A minibinder for a bacterial SRPBCC family protein

The target is a bacterial protein of the SRPBCC family, or possibly one domain of it.

Target sequence: MCISQTWGSQPAERQLRFPCDLHAAGAAHAYYRGVSIDAPAGVVFRWLCQLRVAPYSYDWIDNWGRRSPPVLIDGLENLERGQEIMRIFELVDFEPERHLTIRTKARGRSTRLFGDVIVSYLIVPASSTRCRLLAKLLVQYPRGGLGQLLRWLLPWGDLIMMRRQLLNLKRLAEASSRGIPA

Its site is largely helical, with hydrophobic residues such as Leu113, Leu146, Leu149, Leu153 and Trp156 alongside the basic Arg109, Arg163 and Arg164. The binder has 69 residues, forming two helices joined by an acidic loop.

Starting sequence: NDEDKLYRKFFRLYKKAVKTSKEAVKEIEKEEEDDDDDDDDDNEEVEKASDKAAAAIAKLMHVYYKLLQ

Predicted structure:
């Protein structure tokens, strides 16, 4: 198993049941990510809600050069199914302080470009002040000859983008937990 | 024709995206294996390689989008 499929995750974590598994079509490819965060689950979940307004990855690529907000914005924690997440996803399901699950929008170009992608962000508490933030992706790649070429590249692309995202969310959540200004 | 030019551009960008992604993944693997007390390790190298790969992939996906229209 290569790092693009498992970066940051532990073997036992890959055996967990993720909310995205309830939505899986049979032939999806699975990818796992994980980071340790020195912050309570509630703080981590609150930063996940920020994905409604920014991707927290490479701003110059996926945020049109605008900085992902370094502070929590009131009201983003008011989640509803169908809300837009990171432009190309919609919110499928959630459980406060536990998980946020999203899927590529059925209409438009996101499914044509990236395929049918379901992502669960799952928070596993380690203590009252520490948790693991896990991500599982279920991907059905686009059909067609060029889509076949992308099957080899997209796992690396996702690793690069999501690693940056998870590390940024970790940094922000840990700073919030300690009361350090952003 | 214009479609043929776009296909050639796609393959050129695909090669670049593969090359830069392999370099970025190599740096990420090095960072993960270097769990020791090396606190001054490769954040800059990982980030430089990752930035380069991310840019190459973004350019590729833009051309891919044009080909799907």
């Amino acid at each position: 198993m290569c790092i693009s499929q498992t970066w940051g995750s532990q073997p036992a974590e890959r055996q967990l049941r993720f909310p995205c598994d309830l939505h899986a079509a049979g032939a999806a490819h699975a990818y796992y990510r994980g980071v340790s965060i020195d912050a309570p689950a509630g703080v981590v979940f609150r930063w996940l809600c920020q994905l409604r307004v920014a991707p927290y990855s490479y701003d110059w690529i996926d945020n049109w050069g605008r900085r992902s907000p370094p502070v929590l914005i009131d009201g983003l924690e008011n989640l509803e199914r169908g809300q837009e997440i990171m432009r190309i996803f919609e919110l499928v399901d959630f459980e406060p302080e536990r998980h946020l699950t999203i899927r590529t929008k059925a209409r438009g170009r996101s499914t044509r470009l990236f395929g049918d992608v379901i992502v669960s962000y799952l928070i596993v508490p380690a203590s009252s002040t520490r948790c693991r933030l896990l991500a599982k992706l279920l991907v059905q790649y686009p059909r067609g000859g060029l889509g076949q070429l992308l099957r080899w590249l997209l796992p690396w692309g996702d690793l690069i983008m999501m690693r940056r995202q998870l590390l940024n969310l970790k940094r922000l959540a840990e700073a919030s937990s300690r009361g350090i200004p952003a | 024709n214009d479609e043929d030019k776009l296909y050639r551009k796609f393959f050129r960008l695909y090669k670049k995206a593969v090359k830069t992604s392999k370099e970025a993944v190599k740096e990420i693997e090095k960072e993960e294996e270097d769990d020791d007390d090396d606190d001054d390790d490769d954040n800059e190298e990982v980030e430089k390689a990752s930035d380069k790969a991310a840019a190459a992939i973004a350019k590729l996906m833009h051309v891919y989008y044009k080909l799907l229209q």

All structures and binding effects here come from computed models of the complex, not from measurement. Mutations always belong to the binder.

The first candidate combines Phe11Leu, Met61Val, Tyr65Arg and Leu68Tyr, replacing side chains that touch target Leu149, Phe114, Arg109 and Arg112, respectively. Predicted affinity turns out essentially unchanged. Val61 reaches less of the target and Arg65 brings like charge near target Arg109, but Tyr68 meets target Leu146, perhaps compensating.

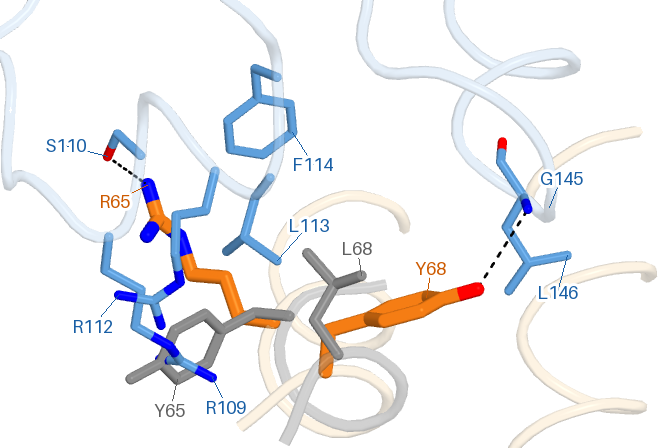
Tyr65Arg and Leu68Tyr, with old side chains gray, new ones orange, and target residues including Arg109 and Leu146 blue. The close-ups each come from a single predicted structure, whose polar contacts are dashed; the text counts only contacts that most of the models share.

Val18Glu, Glu31Pro, Glu32Arg and Ala54Lys come next. Binder Glu31 pairs with target Arg163, Glu32 hydrogen-bonds to target Trp7, and Ala54 touches target Tyr58. Carrying these mutations, the binder is predicted to bind worse than the starting design. Lys54 pairs with target Asp59, but losing both glutamates' contacts probably outweighs that gain.

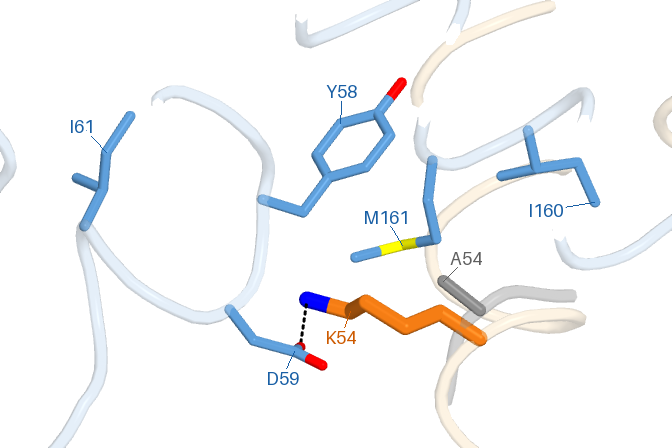
Ala54Lys beside target Tyr58, Asp59 and Met161.

Tyr7Glu, Val18Ala, Ser50Asn and Ala58Met replace residues whose partners include target Leu146 and Ile61. Placed in the starting design, they leave modelled binding about where it was. Glu7 loses hold of the target while Asn50 settles against target Ile160, possibly an even trade.

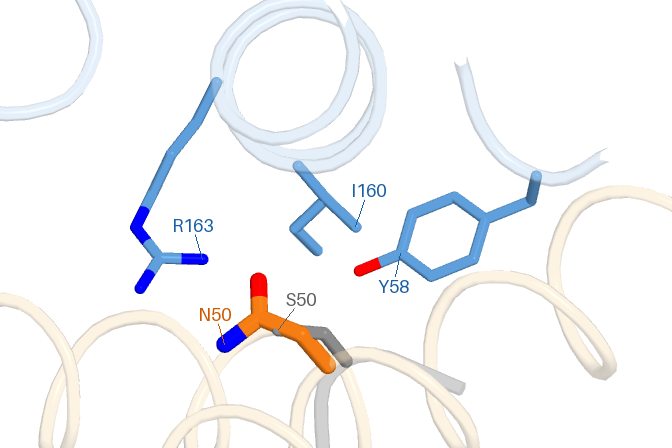
Ser50Asn near target Tyr58, Ile160 and Arg163.

Tyr7Val, Glu32Met, Ser50Pro and Ala54Gln alter positions facing target Leu146, Trp7 and Tyr58. Introduced together, they give a predicted affinity that is severely compromised. The binder cannot be placed reliably, so its contacts are unknown. Proline may distort the second helix, or glutamine may crowd position 54.

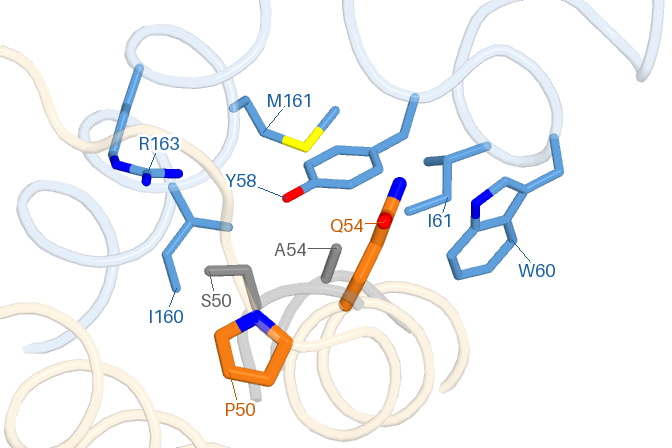
Ala54Gln and Ser50Pro, overlaid on the earlier design's pose, near target Tyr58 and Ile160.

Val18Ala shortens a residue grazing target Leu153 and Trp156, while Asp37Glu and Asp41Gly change loop residues without lasting partners. Computed affinity turns out much the same. Gly41 only brushes target Arg164, Leu167 and Arg171, apparently too lightly to matter.

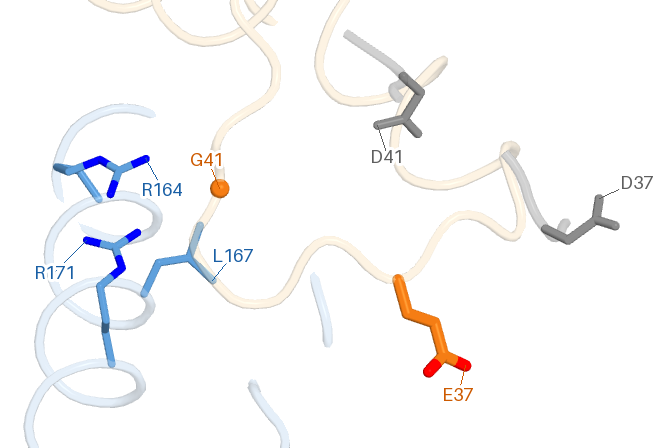
Asp41Gly and Asp37Glu with target Arg164, Leu167 and Arg171, the old binder overlaid on the new pose.

Ala55Ile, Ala58Ile and Tyr64Trp enlarge residues touching target Trp60, Ile61 and Leu113, respectively, and Gln69Tyr changes the free terminal residue. This candidate is expected to bind worse than the starting design. Tyr69 hydrogen-bonds to target Arg109, but binder Met61 loses target Leu113 and Phe114, suggesting that added bulk displaces existing packing.

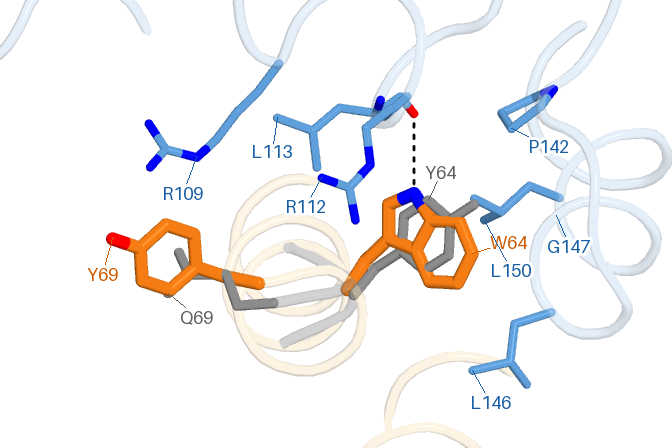
Tyr64Trp and Gln69Tyr near target Arg109, Leu113 and Leu146.

Tyr7Arg, Glu32Ala, Asp37Glu and Ala58Gly replace residues that between them touch target Leu146, Ile3, Trp7 and Ile61. The set shifts predicted binding favorably and becomes the best design so far. The new residues make little contact and do not explain the gain themselves. Binder Phe11 now reaches target Leu146, and Gln69 target Arg109, so the binder may seat differently.

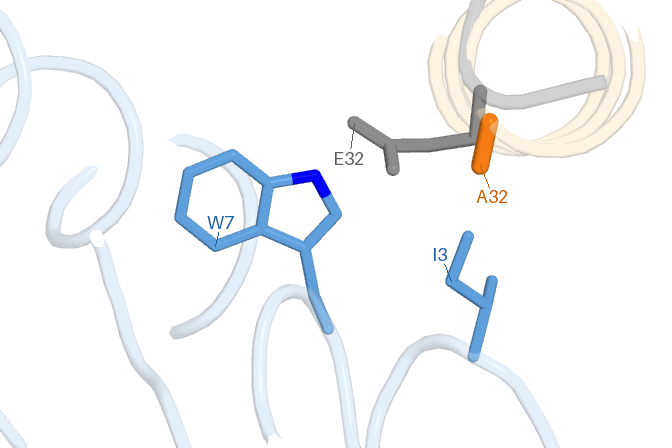
Glu32Ala beside target Ile3 and Trp7.

On this background, Asp2Glu, Asp41Gly and Asp42Gly replace aspartates with no stable partner. They give a computed affinity that is roughly conserved, and are not kept. The replacements also stay unengaged, which probably accounts for the result.

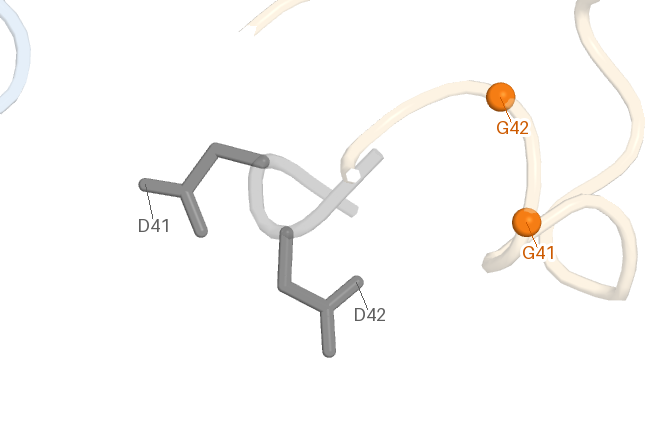
Asp42Gly and Asp41Gly, the old binder overlaid on the new pose.

Ser21Ala, Glu29Lys and Ala55Pro change residues lying against target Trp156, Ile3 and Trp60, respectively. Predicted affinity turns out about unchanged, and the set is dropped. Ala21 and Lys29 keep their partners, while Pro55 loses its own, so that contact appears dispensable.

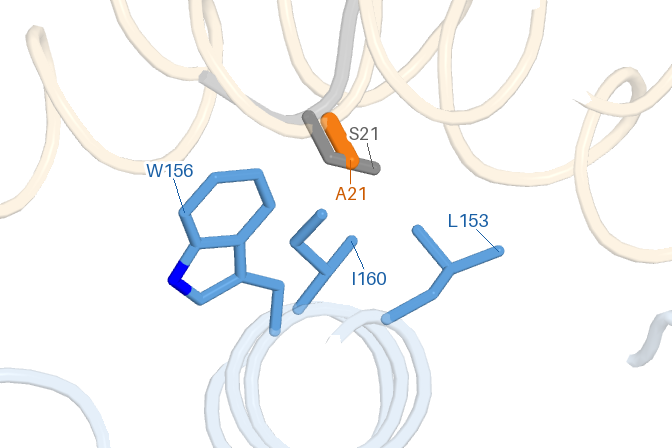
Ser21Ala near target Leu153, Trp156 and Ile160.

Ser50Ala and Gly58Ala alter lightly engaged positions, while Leu68Ala and Gln69Lys alter residues touching target Arg112, Leu113 and Arg109. Carrying them, the binder is modelled to bind like the best design so far, which stands. Ala68 still hydrogen-bonds to target Arg112 through its own backbone, which may make a large side chain unnecessary.

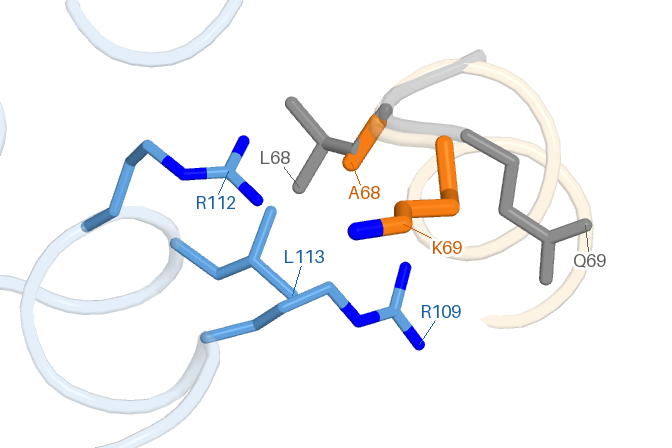
Leu68Ala and Gln69Lys beside target Arg109, Arg112 and Leu113.

Ser50Asn, Ile57Gln and Gly58Ala, all at glancing contacts, accompany Met61Phe, where methionine lies against target Leu113, Phe114 and Leu150. They leave predicted binding about where it was and are not adopted. Phe61 additionally reaches target Leu154 and Asn50 hydrogen-bonds to target Tyr58, but losses at binder positions 54, 68 and 69 may offset this.

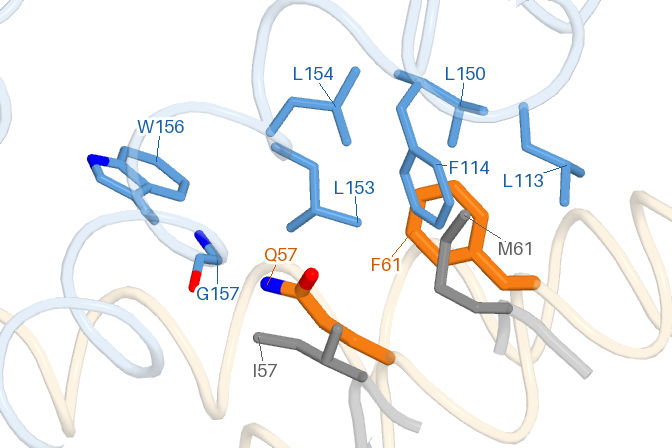
Met61Phe and Ile57Gln near target Phe114, Leu150, Leu154 and Trp156.

Asp38Ala, Asp40Tyr and Asp41Gly replace loop aspartates that hold nothing on the target. They give a predicted affinity that is improved, and are carried forward. Tyr40 rests against target Trp7 and Leu167, and its backbone hydrogen-bonds to target Arg171. Binder Glu37 now engages target Val35 and Ser36. The ring plausibly anchors the loop, with glycine allowing it to bend into place.

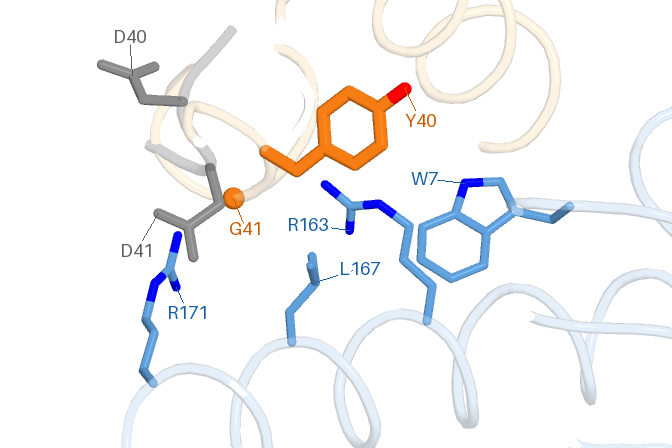
Asp40Tyr and Asp41Gly with target Trp7, Leu167 and Arg171, the old binder overlaid on the new pose.

Ile28Tyr, Ala32Ile, Tyr40Phe and Leu68Tyr alter positions facing target Leu159, Ile3, Trp7 and Leu113, respectively. Computed affinity turns out far lower than for the best design so far. Tyr28 reaches target Trp7 and Ile160, but binder Ala24, Val25 and Glu37 lose packing, and Phe40 lacks the backbone bond to target Arg171. Bulk on the first helix may be prying its neighbors away.

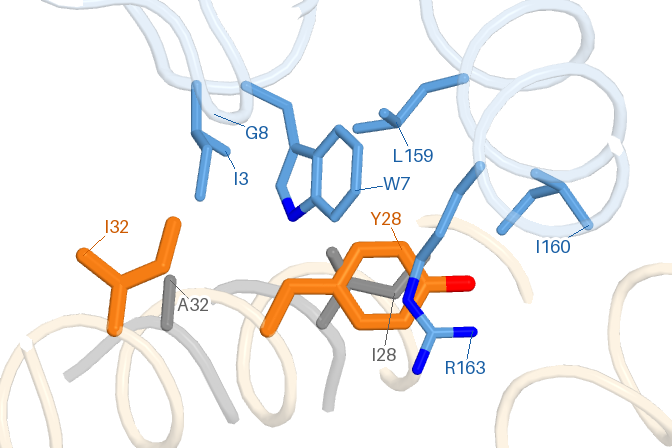
Ile28Tyr and Ala32Ile near target Ile3, Trp7 and Leu159.

Asp42Trp, Ala55Met, Tyr64Ile and Tyr65Asp follow. Binder Asp42 pairs with target Arg171, Ala55 touches target Trp60, and the tyrosines cover target Arg109, Leu113, Leu146 and Leu150. This candidate is predicted to bind worse than the best design so far. Asp65 forms a salt bridge with target Arg109, but of the leucines Ile64 retains only target Leu113. Reduced hydrophobic coverage and the lost charge pair at binder position 42 are likely causes.

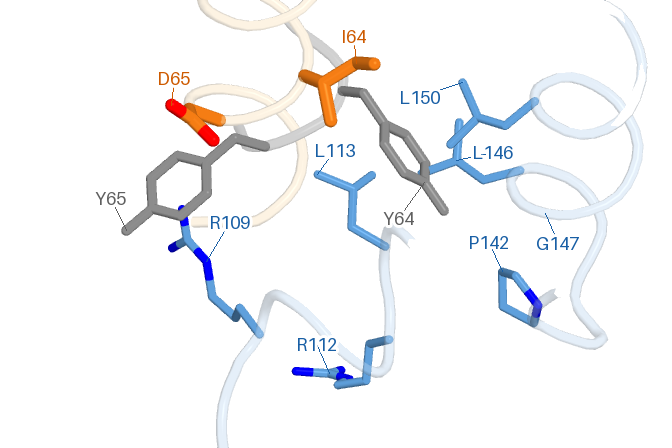
Tyr64Ile and Tyr65Asp near target Arg109, Leu113, Leu146 and Leu150.

Glu37Asp, Gly41Asp and Ser50Ala form the next candidate. Binder Glu37 holds target Val35, Ser36 and Arg132, while the other two residues only skim the surface. The set shifts modelled binding unfavorably. Neither new aspartate finds a lasting partner: Asp37 may be too short, and Asp41 may restrict the loop's shape.

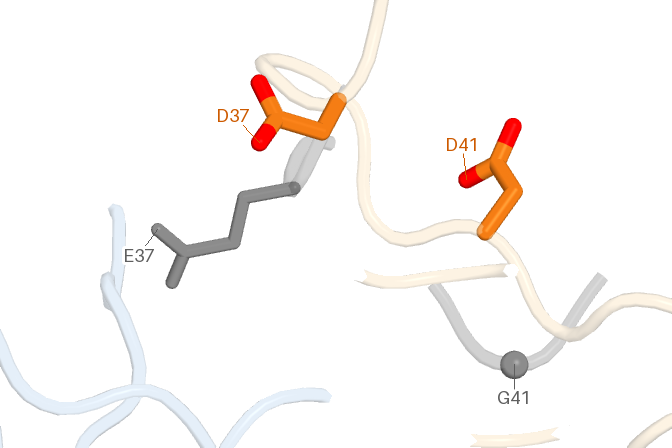
Glu37Asp and Gly41Asp, the old binder overlaid on the new pose.

The best design overall carries Tyr7Arg, Glu32Ala, Asp37Glu, Asp38Ala, Asp40Tyr, Asp41Gly and Ala58Gly. It is predicted to bind far better than the starting design, with a confidently modelled interface.

Final sequence: NDEDKLRRKFFRLYKKAVKTSKEAVKEIEKEAEDDDEADYGDNEEVEKASDKAAAAIGKLMHVYYKLLQ

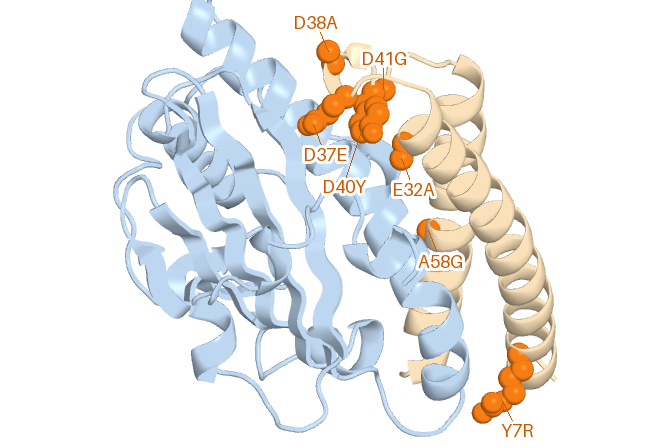
The final complex, target pale blue and binder pale orange, with side chains that differ from the start as orange spheres.

The predictions favor a binder that covers the target's hydrophobic surface with both helices. Binder Phe10, Phe11 and Tyr14 lay rings over target Leu146, Leu149 and Leu153, while the smaller Ala24, Val25 and Ile28 fit around target Trp156, Leu159 and Ile160. On the second helix, Met61 and the aromatic Tyr64 and Tyr65 cover the patch around target Leu113.

They also favor well-placed acids and an engaged loop. Binder Glu31 and Glu47 pair with target Arg163, Asp42 with target Arg171, and Glu37 with target Arg132. The loop fares best with glutamate at 37, tyrosine at 40 and glycine at 41 together.

The predictions disfavor sets that add bulk at binder positions 28, 54 or 55, put proline at 31 or 50, replace Tyr64, or shorten Glu37. Because every candidate changes several residues, these preferences remain inferences from combinations. Throughout, a new contact seems to be worth little when it displaces packing already in place.